User: Which surface of the target, a VOC domain-containing protein, does this 94-residue minibinder cover?

Target: MLDHLTLHVKDIDRSITFYKQALAPLGYIVKAHHEPTLGFGVDDGTLHSDFYVSPIEGLEAEASPVTPVTHIAFLADSQQAVQAFHAAALAAGGRDNGAPGPRPYHPGYYSAFVLDPDGNNIEAVVDWAHSNE

Starting binder: SKSLSIILIEKDGILRIRFTYTDDNGKKKTTTKNFPAGKEGEETVKFDDDLSVRVVKDKNDNTTLEIKAGKEIIILDISGKVGVKQISFRFRNQ

Advisor: It covers the target's N-terminal strand and nearby loops. Binder strand 8 pairs with that strand from target M1 to H8, and also reaches target I56, E57, P68 and T70. All structures and outcomes here are computed, and no experiment backs them. Each step is compared with the current lead, initially the starting binder, and every mutation is in the binder.

User: The first step is I to F at position 7 and S to E at position 79. I7 has no steady target contact, and S79 grazes target P68 and V69. What happens?

Advisor: The pair is predicted to be beneficial and becomes the current lead. F7 packs against target I56 and E60, while E79 makes no lasting contact. Binder K85 gains a hydrogen bond to the backbone of target P68, and binder R92 stops packing against target M1. The larger ring probably spans a gap that isoleucine cannot, though neither mutation is tested alone.

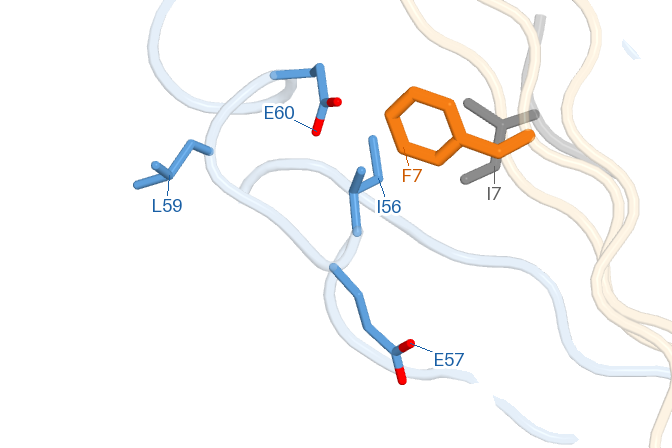
I to F at position 7 near target I56 and E60, with the old side chain gray, the new one orange and target residues blue. Here and below, any dashes link polar atoms that lie close in one sampled model; a bond that most other predictions lack is treated as absent in the text.

User: What about K to Y at position 85 with I to N at position 87? K85 hydrogen-bonds to target T70, N120 and the P68 backbone, and I87 rests on target L5.

Advisor: This variant is predicted to bind worse. Y85 only brushes target T67 and T70, while N87 contacts target L5 and L7 and hydrogen-bonds to T70. Losing the lysine's bonds may cost more than this recovers, and a polar amide is a questionable neighbor for leucines.

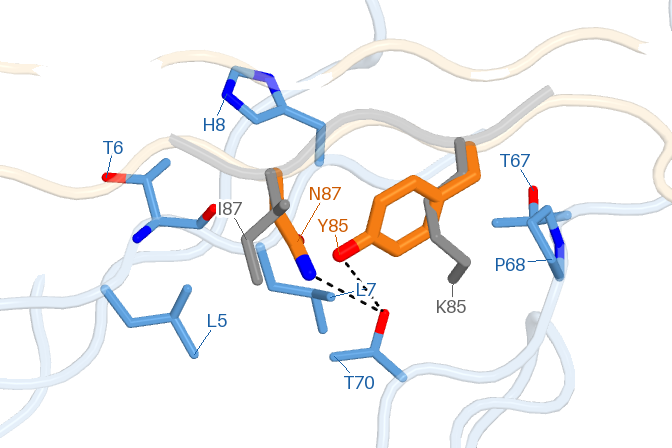
K to Y at position 85 and I to N at position 87, with target L5, L7, P68 and T70.

User: Next are I to L at position 74 and V to L at position 84. I74 touches target L2; V84 touches target I56 and S64 and forms a backbone hydrogen bond with V66.

Advisor: The step is predicted to be deleterious. L74 still meets target L2, but L84 keeps only target I56. Leucine is longer than valine and branches farther out, so it may sit less comfortably against this loop.

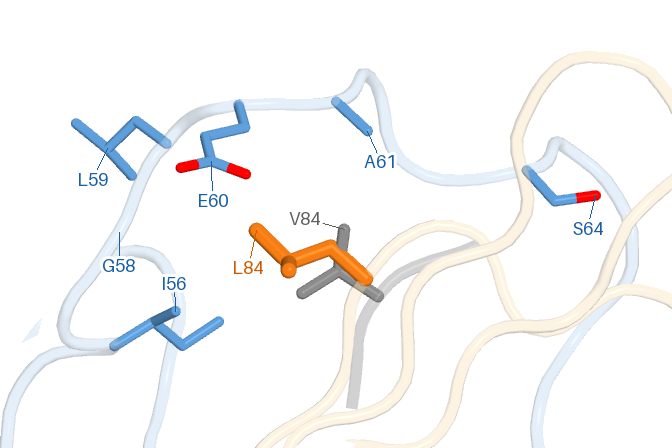
V to L at position 84, beside target I56 and S64.

User: And K to P at position 85 with F to G at position 91? K85 bonds to target P68, T70 and N120, and F91 covers target M1 and L2.

Advisor: Predicted binding is far worse, and the binder has no reliable placement. Proline lacks both the lysine's amino group and a backbone NH, while glycine removes the ring and loosens the strand. Either could unsettle the pairing.

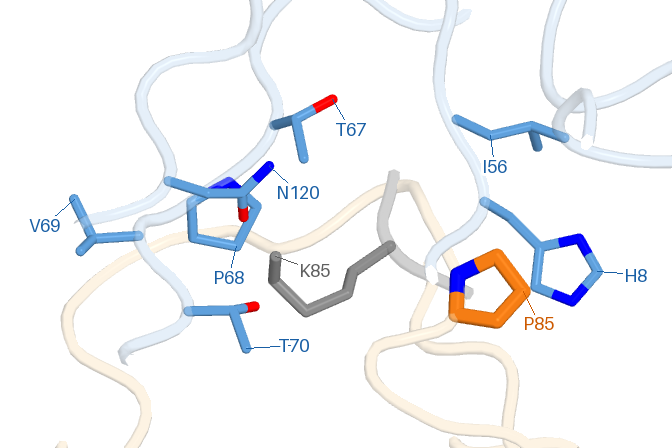
K to P at position 85, laid onto the earlier design's pose near target P68, T70 and N120.

User: How about D to F at position 77 and F to Y at position 91? D77 skims target V69, and F91 lies against target M1 and L2.

Advisor: Together they are predicted to be deleterious. F77 still only skims target V69, and Y91 holds target L2 but loses M1. The added hydroxyl may suit this nonpolar patch poorly.

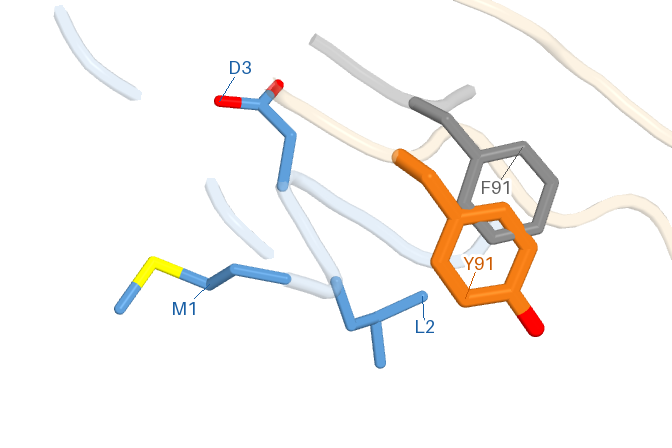
F to Y at position 91, with target M1, L2 and D3.

User: Suppose F to Y at position 91, over target M1 and L2, comes instead with I to L at position 9, which contacts target E60.

Advisor: That too is predicted to bind worse. L9 retains target E60, and Y91 again loses M1. Binder I74, V84 and K85 also each lose a contact. The repeated loss casts suspicion on tyrosine without isolating it.

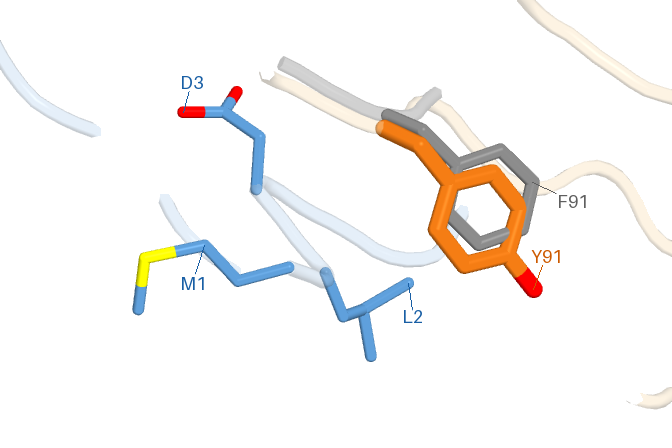
F to Y at position 91 in this second variant, beside target M1 and L2.

User: Now V to I at position 82 and Q to N at position 86. V82 touches target P68. Q86 pairs with target H8 through the backbone, packs against H8 and E57, and hydrogen-bonds to the E57 backbone.

Advisor: This is predicted to be strongly deleterious, with no dependable pose. Asparagine keeps the amide but is one carbon shorter, so it may fall short of target E57. The bulkier I82 could also contribute.

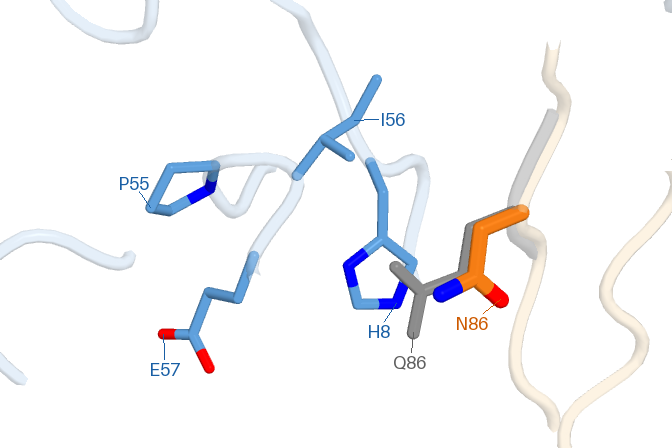
Q to N at position 86, near target H8 and E57.

User: What of G to K at position 83, which lightly touches target S64 and V66, with Q to E at position 86, which bridges target H8 and E57?

Advisor: The design is predicted to bind worse, and its placement is uncertain. Glutamate has glutamine's length but cannot donate the side-chain hydrogen bond, and it puts negative charge near target E57. Replacing glycine may also strain the binder's loop.

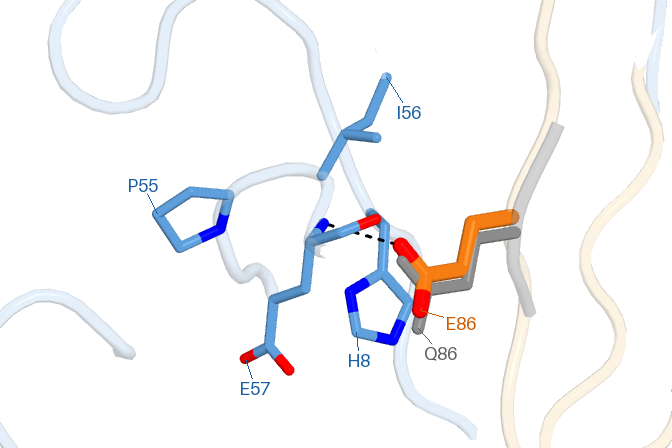
Q to E at position 86, with target H8, I56 and E57.

User: Then come D to E at position 77 and R to P at position 92. D77 grazes target V69; R92 has a backbone bond to target M1 and a salt bridge to D3.

Advisor: A large loss in binding is predicted, and no trustworthy complex emerges. Proline can supply neither the positive charge nor a backbone NH, making it a likelier cause than the modest lengthening at 77.

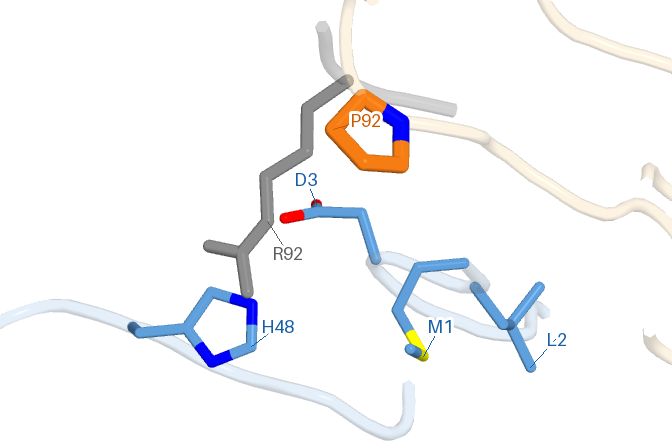
R to P at position 92, near target M1 and D3.

User: What if F to L at position 7 accompanies V to L at position 84? Both old residues touch target I56, with F7 also on E60 and V84 on S64 and V66.

Advisor: The combination is predicted to be deleterious. L7 has no steady contact, although L84 reaches target I56, E60, A61 and A63. Binder I78 and K85 each lose a contact with target P68. Like isoleucine before it, leucine at 7 seems too small to reach.

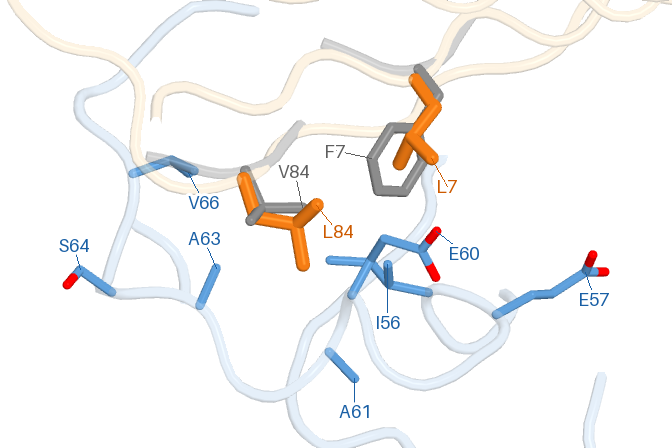
V to L at position 84 and F to L at position 7, around target I56, E60 and A63.

User: Consider V to H at position 84, beside target I56, S64 and V66, plus Q to L at position 94, which touches target M1.

Advisor: This one is predicted to bind worse, without a well-defined pose. A polar ring may fit badly where compact valine sits, but the share due to L94 is unknown.

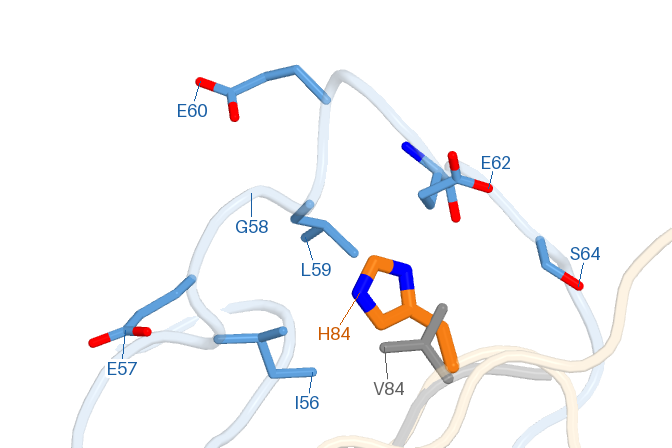
V to H at position 84, among target I56, E60 and S64.

User: And K to Q at position 81, which just brushes target P68, with V to D at position 84, again by target I56, S64 and V66?

Advisor: These mutations are predicted to be strongly deleterious, leaving the binder's position unresolved. Aspartate would place a charge against nonpolar target I56 and near acidic E60, a plausible double penalty.

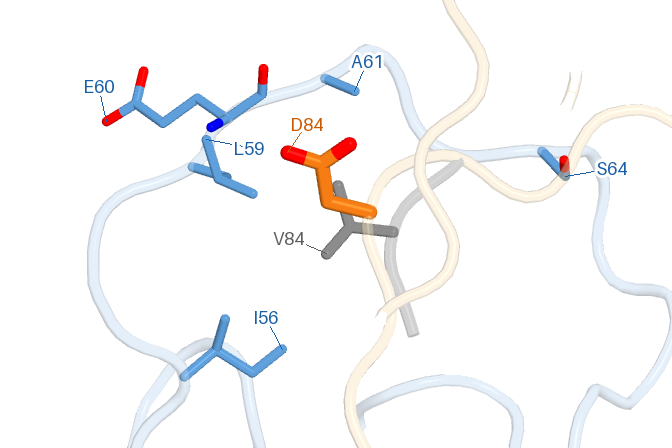
V to D at position 84, near target I56 and E60.

User: Next, S to K at position 88 and F to V at position 91. S88 bonds to target H8 and the T6 backbone, while F91 covers target M1 and L2.

Advisor: The variant is predicted to bind far worse and has no credible pose. Lysine may be too long for serine's close bond to target H8, and valine offers target M1 and L2 much less surface.

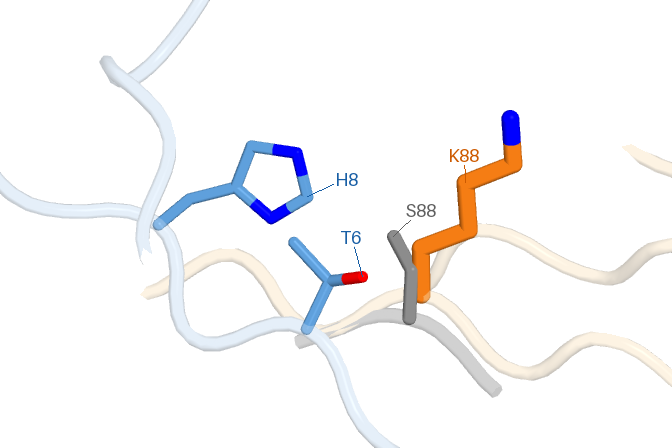
S to K at position 88, opposite target T6 and H8.

User: What about E to L at position 79, which has no steady contact, and Q to Y at position 86, between target H8 and E57?

Advisor: The effect is predicted to be severely deleterious, with no convincing binding mode. A rigid, bulky ring probably cannot reproduce glutamine's bond to the target E57 backbone, although L79 may contribute too.

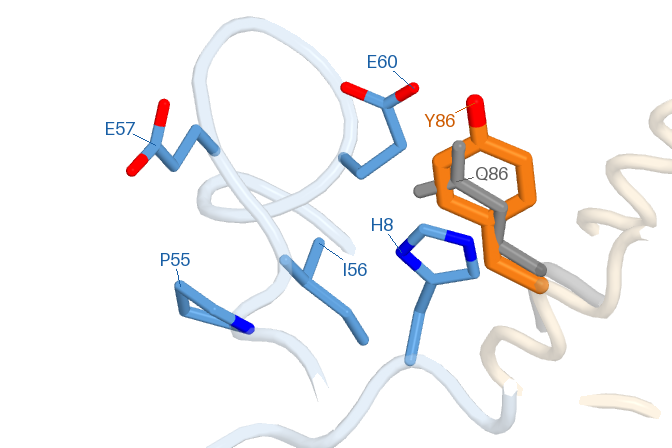
Q to Y at position 86, beside target H8, E57 and E60.

User: Take F to Y at position 7 and S to Y at position 88. F7 lies on target I56 and E60, and S88 bonds to target T6 and H8.

Advisor: Worse binding is predicted. Y7 trades its packing for a hydrogen bond to the target E57 backbone. Y88 keeps the backbone pairing with target T6 and leans on that residue, but loses H8. The new contacts apparently do not repay the old.

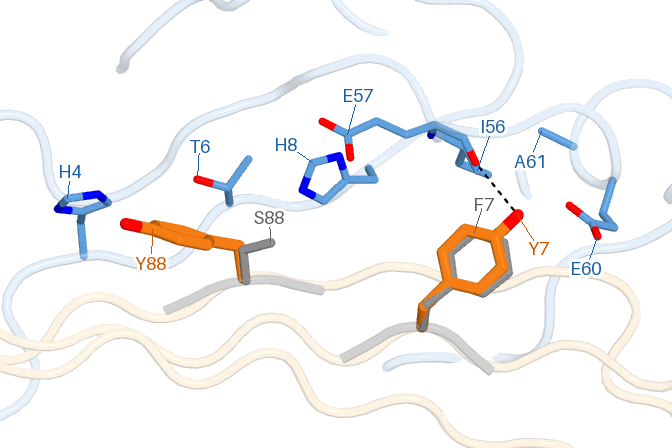
S to Y at position 88 and F to Y at position 7, with target T6, H8, I56 and E57.

User: How do Q to M at position 86 and F to H at position 91 fare? Q86 contacts target H8 and E57, and F91 target M1 and L2.

Advisor: They are predicted to be strongly deleterious, and no pose is reliable. Methionine lacks the amide, while histidine brings polarity to a greasy patch, so both sites plausibly get mismatched chemistry.

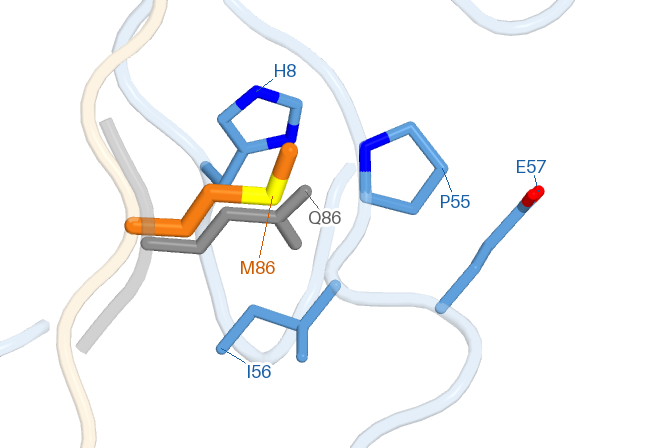
Q to M at position 86, near target H8 and E57.

User: What about E to I at position 10 and L to S at position 65? Neither old residue has a steady target contact.

Advisor: This design is predicted to bind far better and becomes the current lead. I10 packs against target P68, while S65 makes no lasting contact. Binder D77 and E79 gain backbone hydrogen bonds to target T70 and V69 respectively, and binder K85 now touches V69. Meanwhile binder V82 loses target P68, and binder V84 loses target I56 and V66. A nonpolar side chain against the proline may help seat this loop along binder strand 7, though an indirect effect of S65 is possible.

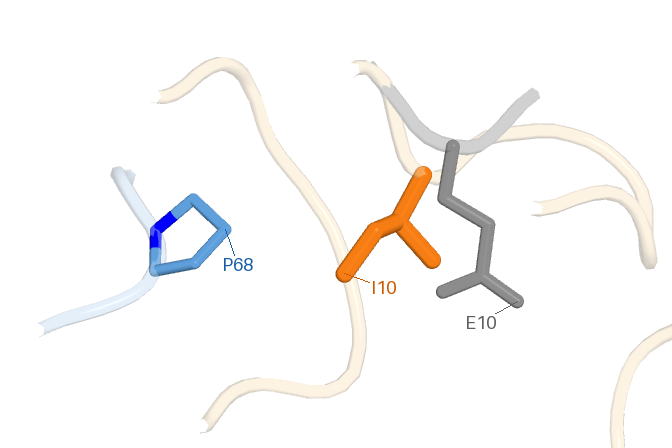
E to I at position 10, beside target P68.

User: And I to Q at position 10, now on target P68, with F to L at position 89, which packs against target L2 and L5?

Advisor: The pair is predicted to be strongly deleterious. Q10 has no steady contact, while L89 still meets both leucines. Binder V84 and K85 gain backbone contacts with the target loop, apparently without compensating. This fits a preference for a nonpolar residue at 10, but the smaller L89 may also pack less fully.

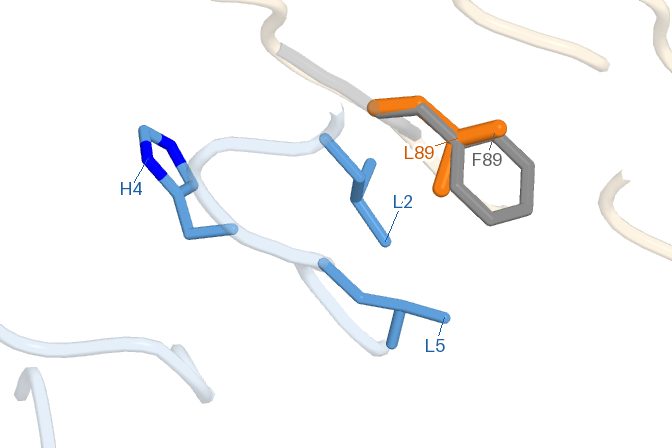
F to L at position 89, with target L2, H4 and L5.

User: Which design is best overall, and what does this target want?

Advisor: The best carries I to F at position 7, E to I at position 10, L to S at position 65 and S to E at position 79. It is predicted to bind far better than the start, with a confidently modelled interface.

Final binder: SKSLSIFLIIKDGILRIRFTYTDDNGKKKTTTKNFPAGKEGEETVKFDDDLSVRVVKDKNDNTTSEIKAGKEIIILDIEGKVGVKQISFRFRNQ

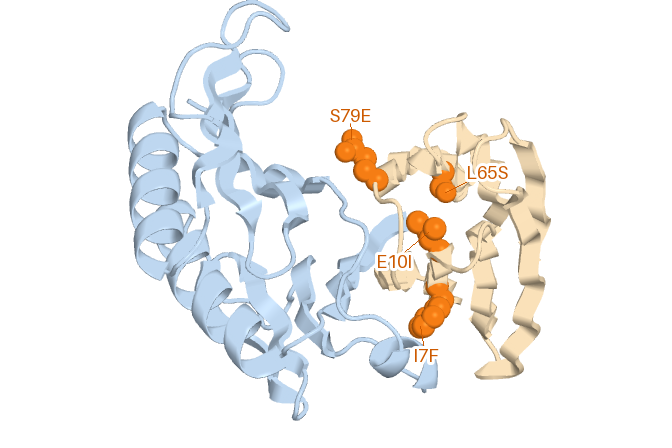
The whole final complex, with the target pale blue, the binder pale orange and side chains that differ from the start as orange spheres.

The predictions favor an unbroken binder strand, with Q86, S88, R90 and R92 pairing through their backbones with the target's N-terminal strand. Nonpolar binder I74, I87, F89 and F91 cover target M1, L2 and L5. The favored polar partners are lysine at 85 for target N120, glutamine at 86 for target H8 and E57, small serine at 88 for target H8, and arginine at 92 for target D3.

Around that strand, they favor phenylalanine at 7 against target I56 and E60, compact valine at 84, and isoleucine at 10 against target P68, with binder strand 7 bonding to target V69 and T70. Binder R18 adds a salt bridge to target E60.

Since mutations come in pairs, individual preferences remain inferences. With that caveat, the predictions argue against proline or glycine in the pairing strand, larger or charged residues at 84, bulk at 88, polar residues at 10, and replacing Q86, F7 or F91 even with close relatives.